# Designing a minibinder for a DUF7878 domain-containing protein from Pseudovibrio

Target sequence: MTTLRFEFERETSNDRNADLSALITAEGHLTIFFENKIVFNEANVLLGEFAIYAEAWLRKADKDGLLPFRYSSMDYEEEVILQTIPKDGMLALRSPWFNAEHNRDVQILPEEFFVALKKFVNAYLAEVPELKRLCPVLSSDL

Starting binder: MKFLFIFTNQDTFEVIIRKVDSETDNVVEIIKKVVDGAKILAKGSQSVTFTDKDGDLWKATFVKYG

The predicted pose of the binder on its target:
Amino acid sequence: MTTLRFEFERETSNDRNADLSALITAEGHLTIFFENKIVFNEANVLLGEFAIYAEAWLRKADKDGLLPFRYSSMDYEEEVILQTIPKDGMLALRSPWFNAEHNRDVQILPEEFFVALKKFVNAYLAEVPELKRLCPVLSSDL
Amino acid sequence: MKFLFIFTNQDTFEVIIRKVDSETDNVVEIIKKVVDGAKILAKGSQSVTFTDKDGDLWKATFVKYG
């Protein structure tokens, strides 16, 4: 049983010849499960953008597991869509789009968040390898 | 003209993605307008390295899409 799980469904199909702008702005559905309950369930998420933020955090968090994650979408400037807040050796996962019932109760271990987010990035980049190839943040040449 | 910029802090790996409408295609001038106190350190074919007003080191990658 996984404490935290990211699932996605892409809405745009052909990425082989897409330019980087199209890959970053590709929309899809993002679902987040905490203890097998849905806490985040949103269409029209820029999945490529989210994957870039996720990978950047994963690279730094390997050395500092309590590093806060903060995702702000270019479509919602000045608004944090998903973040972690370090508290008592845990990460509190927060979003303005969480179900209100779950908003204060999603606490996870840093390693659980790392593993869940890495699984998402790996799965997303397996479906959209062009994003990894074309985006400097995702390449080894950062 | 329409650009998409990806700014990556080289020490923290903080990422900022911005859509920019510009009258010029000179990306150095665009960065100087968008980032207060930007000092350009290097320009490649697909990227620009610069410091912000606080001295933080950044890399800008850009795509023209309109």

Every structure and every effect on binding described here is computed, not measured.

## The binder's second strand and its loops

Problem: In round 1, does R18K favour or disfavour predicted binding to the target?

Solution: It does neither. Binder position 18 lies on the second strand, where neither arginine nor lysine makes steady contact with the target. The starting binder remains the working design.

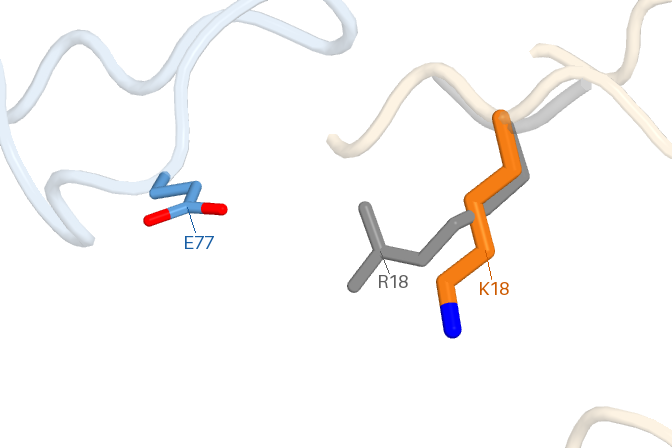
R18K near the target's Glu77, with the old side chain gray, the new one orange and target residues blue. Throughout, dashed lines are the polar contacts of just the one model drawn; the text counts only contacts that most of the models share.

Problem: Round 2 combines Q10E and F13N. Is predicted binding stronger or weaker?

Solution: Neither; it is about equal, and the pair is dropped. The binder's loop residue Gln10 only grazes the target's Leu142, and Glu10 has no lasting contact. On the second strand, Phe13 rests against the target's Arg59 and Leu142, whereas Asn13 meets its Lys60, perhaps making up for the lost ring.

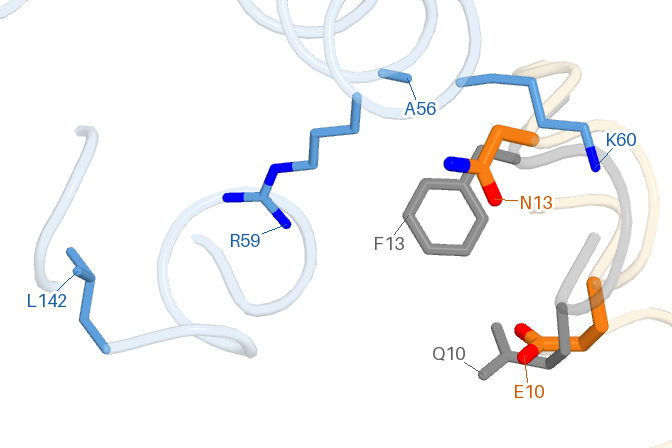
F13N and Q10E with the target's Ala56, Arg59, Lys60 and Leu142.

Problem: May I ask whether Q10V, in round 3, reduces the binder's predicted hold on the target?

Solution: No, the predicted hold is essentially unaffected. Valine gives up glutamine's faint touch on the target's Leu142, which apparently contributes little. The working design keeps Gln10.

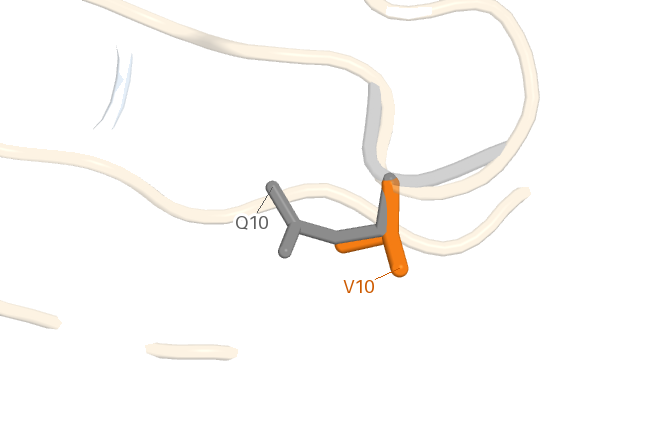
Q10V, with the old binder laid onto the new pose and no target residue close enough to draw.

Problem: Comment on whether Y65N, in round 4, favours or disfavours modelled binding.

Solution: It does neither, and Tyr65 stays. This loop tyrosine near the binder's end leans on the target's Ser21, which the shorter asparagine hardly reaches. The ring therefore seems dispensable.

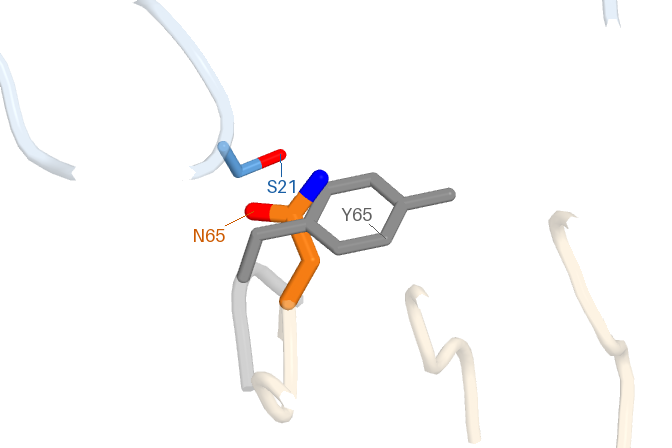
Y65N beside the target's Ser21.

## The strands and loop facing the target's Ile24 and Lys60

Problem: Pick the word for predicted binding with I6K and F13Q in round 5: stronger or weaker?

Solution: Weaker, with no reliable pose, so both are discarded. The binder's Ile6, on the first strand, normally sits against the target's Ile24, and Phe13 against its Arg59 and Leu142. A charged lysine plausibly suits that greasy isoleucine poorly, but its effect cannot be separated from losing the ring.

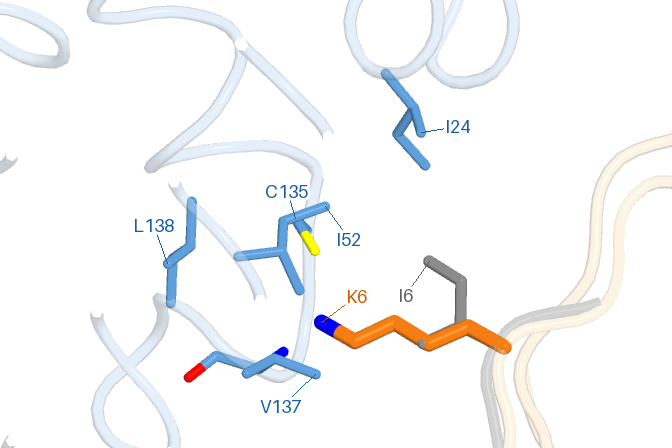
I6K laid onto the earlier design's pose, near the target's Ile24, Ile52 and Val137.

Problem: Does Q10N, in round 6, loosen the binder's computed hold?

Solution: No, the computed hold is about the same, though the variant's pose is uncertain and its contacts cannot be read. The binder's Gln10 only brushes the target's Leu142, so there is probably little to lose. The working design is unchanged.

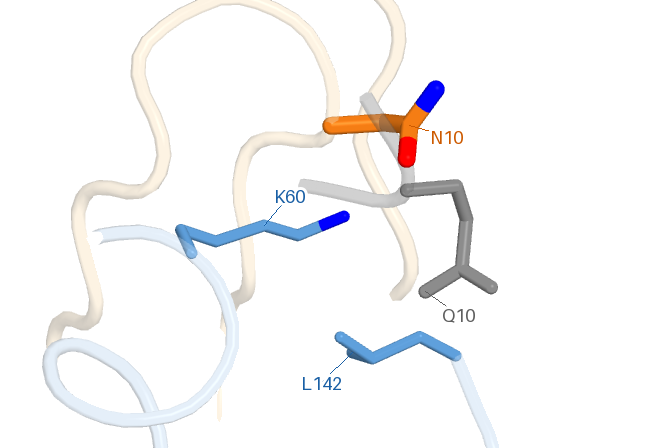
Q10N near the target's Lys60 and Leu142.

Problem: Round 7 pairs F13Y with K19R. Does this favour or disfavour predicted binding?

Solution: It favours predicted binding, and both replacements enter the working design. Where Phe13 meets the target's Arg59 and Leu142, Tyr13 lies across its Ala56, Arg59 and Lys60. Further along the binder's second strand, Arg19 preserves lysine's contact with the target's Met74 and salt bridge to its Asp75. Tyrosine's hydroxyl may suit the charged surroundings, and arginine can pair well with a carboxylate, but neither is tested alone.

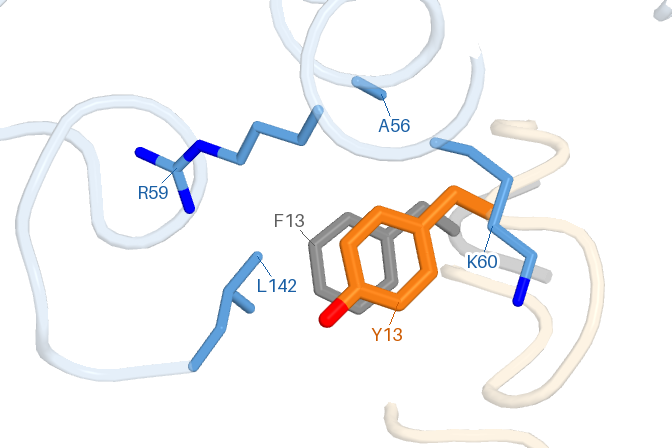
F13Y with the target's Ala56, Arg59, Lys60 and Leu142.

## Around the target's Tyr53 and Met74

Problem: Is the I17L variant of round 8 expected to bind more strongly or more weakly?

Solution: More weakly, so Ile17 stays. This second-strand residue touches the target's Glu49, Ile52, Tyr53 and Met74, and its backbone hydrogen bonds to that Tyr53. Leucine keeps all but the Glu49 contact, while the binder's Tyr13 loses the target's Ala56 and gains its Leu67. The two side chains are equal in size, so shape probably matters: isoleucine branches at the beta carbon, next to the backbone, and leucine further out.

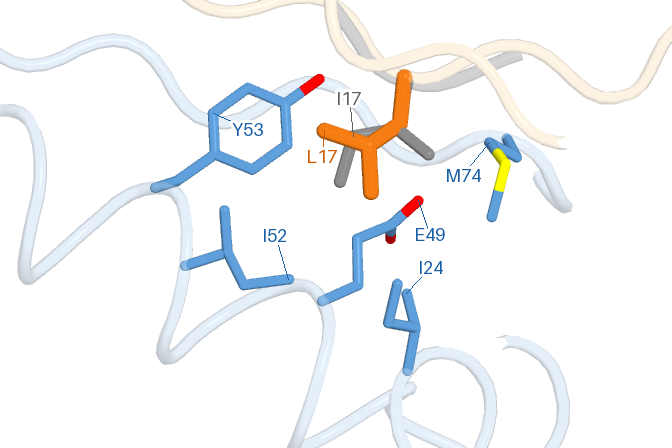
I17L among the target's Glu49, Ile52, Tyr53 and Met74.

Problem: Might I ask whether L4V, in round 9, reduces the predicted hold?

Solution: Yes, the predicted hold is reduced, and Leu4 stays. From the binder's first strand, leucine reaches the target's Ser21, Ile24 and Met74. Valine only skims the first two and misses the methionine, so it seems too short, even though the binder's Ile17 picks up the target's Ile24.

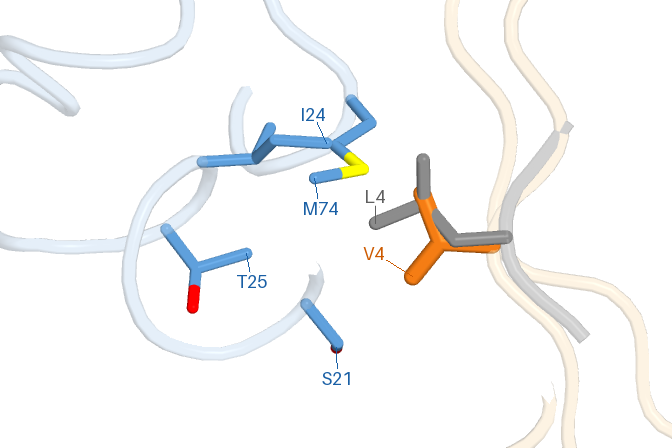
L4V facing the target's Ser21, Ile24, Thr25 and Met74.

Problem: Comment on whether I17N, in round 10, favours or disfavours computed binding.

Solution: It strongly disfavours computed binding and is dropped. No dependable pose emerges to show what becomes of isoleucine's contacts with the target's Glu49, Ile52, Tyr53 and Met74. Asparagine lacks a beta branch, which suits strands, and its amide may find no well-placed partner here.

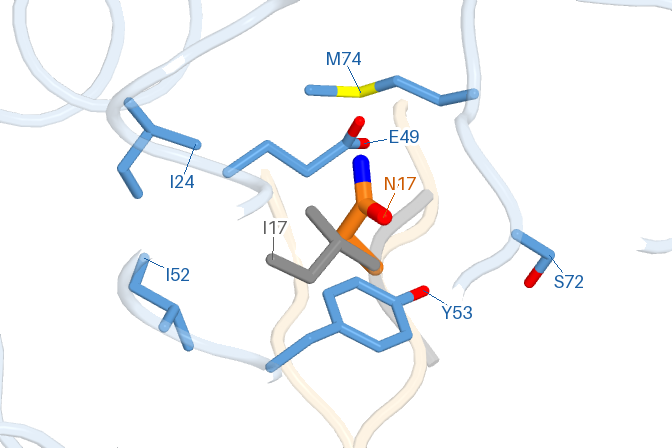
I17N laid onto the earlier design's pose, near the target's Glu49, Ile52, Tyr53 and Met74.

Problem: With V15A and R19M in round 11, is predicted binding stronger or weaker?

Solution: Much weaker, without a trustworthy pose, and neither is kept. The binder's second-strand Val15 presses against the target's Tyr53 and offers it a backbone hydrogen bond, while Arg19 meets the target's Met74 and Asp75. Alanine has less surface to pack with, and methionine cannot form the salt bridge. Either loss could be responsible.

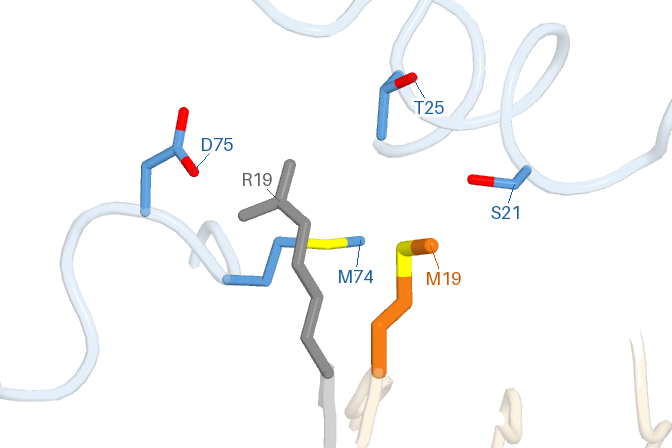
R19M near the target's Met74 and Asp75.

Problem: Does I17T, in round 12, weaken the modelled hold on the target?

Solution: No, the modelled hold becomes much firmer, and Thr17 joins the working design. Threonine gives up isoleucine's packing against the target's Ile52 and Met74, but still touches its Glu49 and Tyr53 and now hydrogen bonds to both. The backbone bond to that tyrosine survives, and the binder's Val63 gains the target's Ser21. Threonine probably succeeds by combining a beta branch with a well-placed hydroxyl; asparagine's result suggests that polarity alone is insufficient.

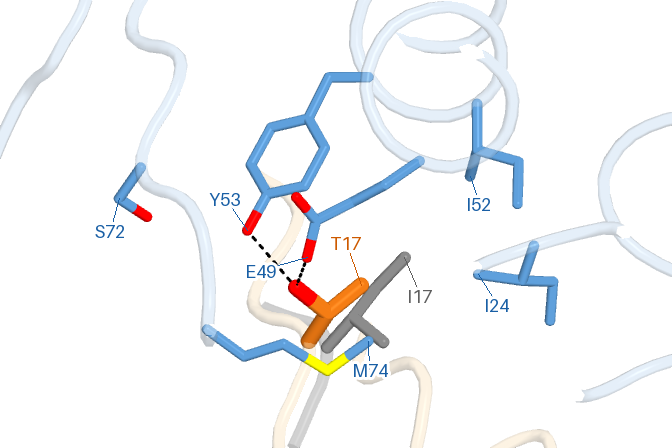
I17T among the target's Glu49, Ile52, Tyr53 and Met74.

## From the target's Pro136 to its Lys60

Problem: Round 13 introduces T8F and V63Y. Do they favour or disfavour predicted binding?

Solution: They disfavour it in the prediction, and both are dropped. On the binder's first strand, Phe8 settles against the target's Val137, which Thr8 scarcely reaches. On the fifth, Tyr63 keeps valine's contact with the target's Ser21 but trades its Leu20 for Asp19. Meanwhile the binder's Ile6 and Tyr13 lose the target's Ile52 and Leu142, respectively, suggesting that added bulk shifts the fit.

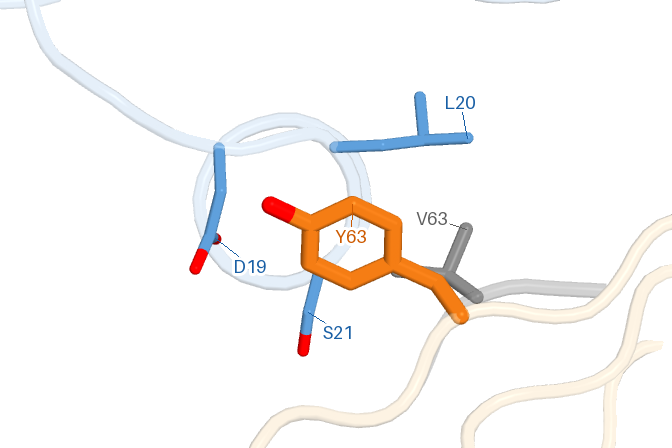
V63Y beside the target's Asp19, Leu20 and Ser21.

Problem: Choose the word for computed binding with V15Y and T61F in round 14: stronger or weaker?

Solution: Weaker, by a wide margin, so the working design stands. The binder's Val15 normally lies against the target's Tyr53, and its fifth-strand Thr61 against the target's Pro136. Large rings may crowd these sites, but the pose is too uncertain to show that or to single out either replacement.

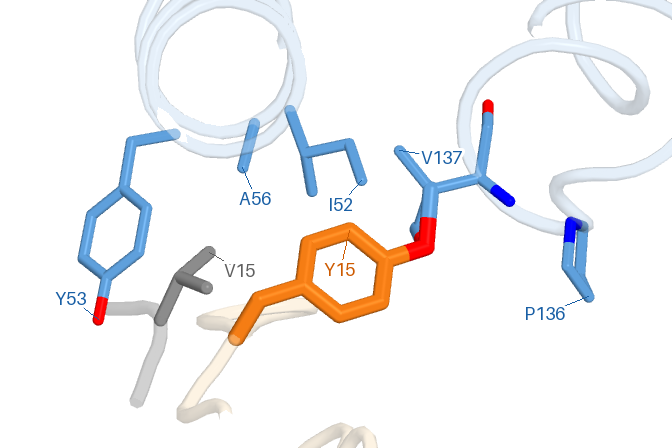
V15Y near the target's Ile52, Tyr53, Ala56, Pro136 and Val137.

Problem: May I ask whether Y13H and Q46M, in round 15, reduce the expected hold?

Solution: Yes, the expected hold is greatly reduced, no convincing pose appears, and both are discarded. The binder's Tyr13 spans the target's Ala56, Arg59, Lys60 and Leu142, while its loop residue Gln46 just grazes the target's Pro136. Histidine may cover tyrosine's patch poorly. However, the smaller asparagine is tolerated in round 2, in an earlier design, so size is no complete explanation, and Q46M may contribute.

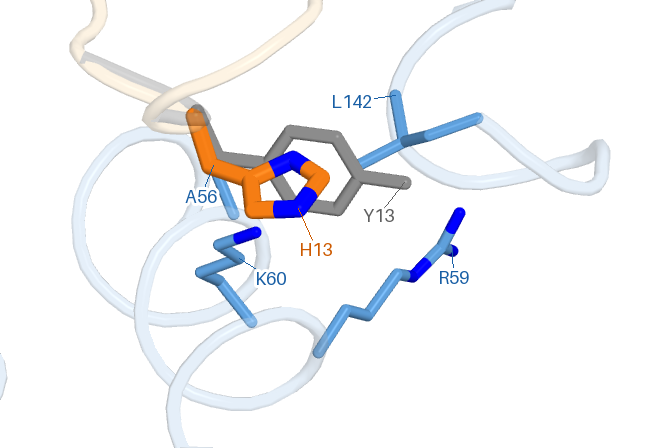
Y13H laid onto the earlier design's pose, near the target's Ala56, Arg59, Lys60 and Leu142.

Problem: Comment on whether T12S with T61N, in round 16, favours or disfavours predicted binding.

Solution: It does neither, and the pair is not adopted. Serine, like threonine at binder loop position 12, lightly touches the target's Lys60 and Leu67. Asn61 rests on the target's Pro136 as Thr61 does, so these modest polar swaps leave the contacts much the same.

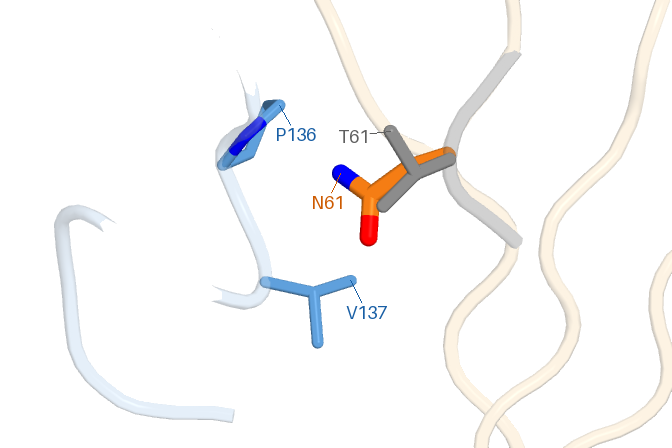
T61N beside the target's Pro136 and Val137.

## The binder's first strand and the target's Ser21

Problem: Round 17 combines L4I and T61N. Is modelled binding stronger or weaker?

Solution: Stronger, and both enter the working design. Leu4 here contacts the target's Ile24 and Met74, whereas Ile4 contacts its Ser21 and Met74. Asn61 keeps threonine's contact with the target's Pro136. These contacts do not clearly explain the gain. Isoleucine may combine a strand-friendly branch with the reach valine lacks, and the neutral round 16 hints that L4I matters more, but it is not tested alone.

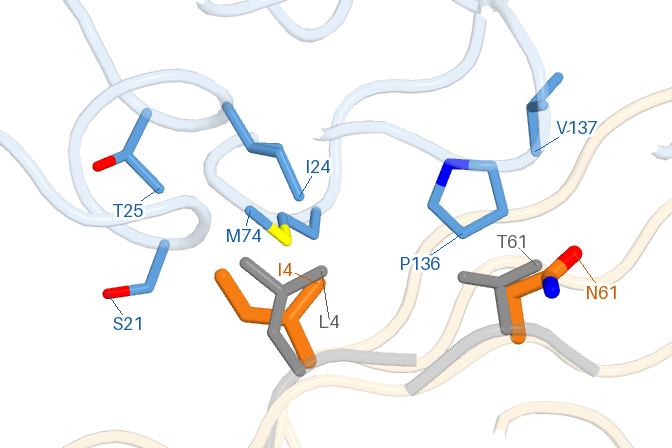
L4I and T61N with the target's Ser21, Ile24, Met74, Pro136 and Val137.

Problem: Does I4W, in round 18, reduce the binder's predicted hold?

Solution: Yes, the predicted hold falls sharply, and Ile4 stays. Isoleucine fits against the target's Ser21 and Met74, while the tryptophan variant has no reliable pose. Its double ring is probably too bulky for the site.

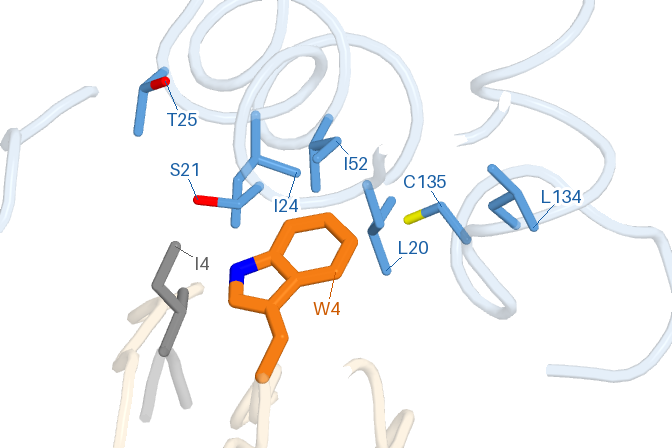
I4W near the target's Leu20, Ser21, Ile24 and Thr25.

## The interface as a whole

The best design is that of round 17, carrying L4I, F13Y, I17T, K19R and T61N. It has a confidently modelled interface and is predicted to bind far better than the starting binder.

Final binder: MKFIFIFTNQDTYEVITRRVDSETDNVVEIIKKVVDGAKILAKGSQSVTFTDKDGDLWKANFVKYG

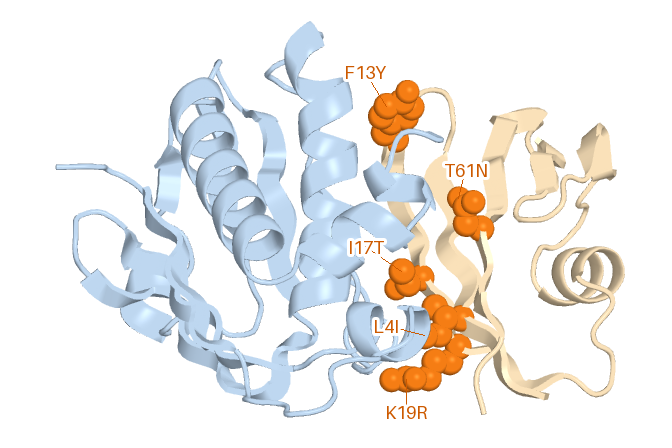
The final complex, with the target pale blue, the binder pale orange and side chains that differ from the start as orange spheres.

The predictions favour a binder whose second strand carries much of the interface. The clearest preference is for threonine at position 17, hydrogen bonding to the target's Glu49 and Tyr53. Along the same strand, they favour tyrosine at 13 over the target's Ala56, Arg59, Lys60 and Leu142, valine at 15 against its Tyr53, and a positive side chain at 19 for its Asp75, although the evidence for these comes from paired replacements.

On the binder's first strand, medium-sized hydrophobic residues suit the models: Ile4 against the target's Ser21 and Met74, and Ile6 against its Ile52 and Val137. On the fifth, threonine or asparagine at 61 meets the target's Pro136, and Val63 meets its Leu20 and Ser21. Binder positions 10, 12, 18 and 65 tolerate the replacements tried.

The predictions argue against leucine or asparagine at binder position 17, and valine or tryptophan at 4. Less certainly, since each comes with another replacement, they also discourage lysine at 6, glutamine or histidine at 13, alanine at 15, losing the charge at 19, methionine at 46, and large rings at 8, 15, 61 or 63.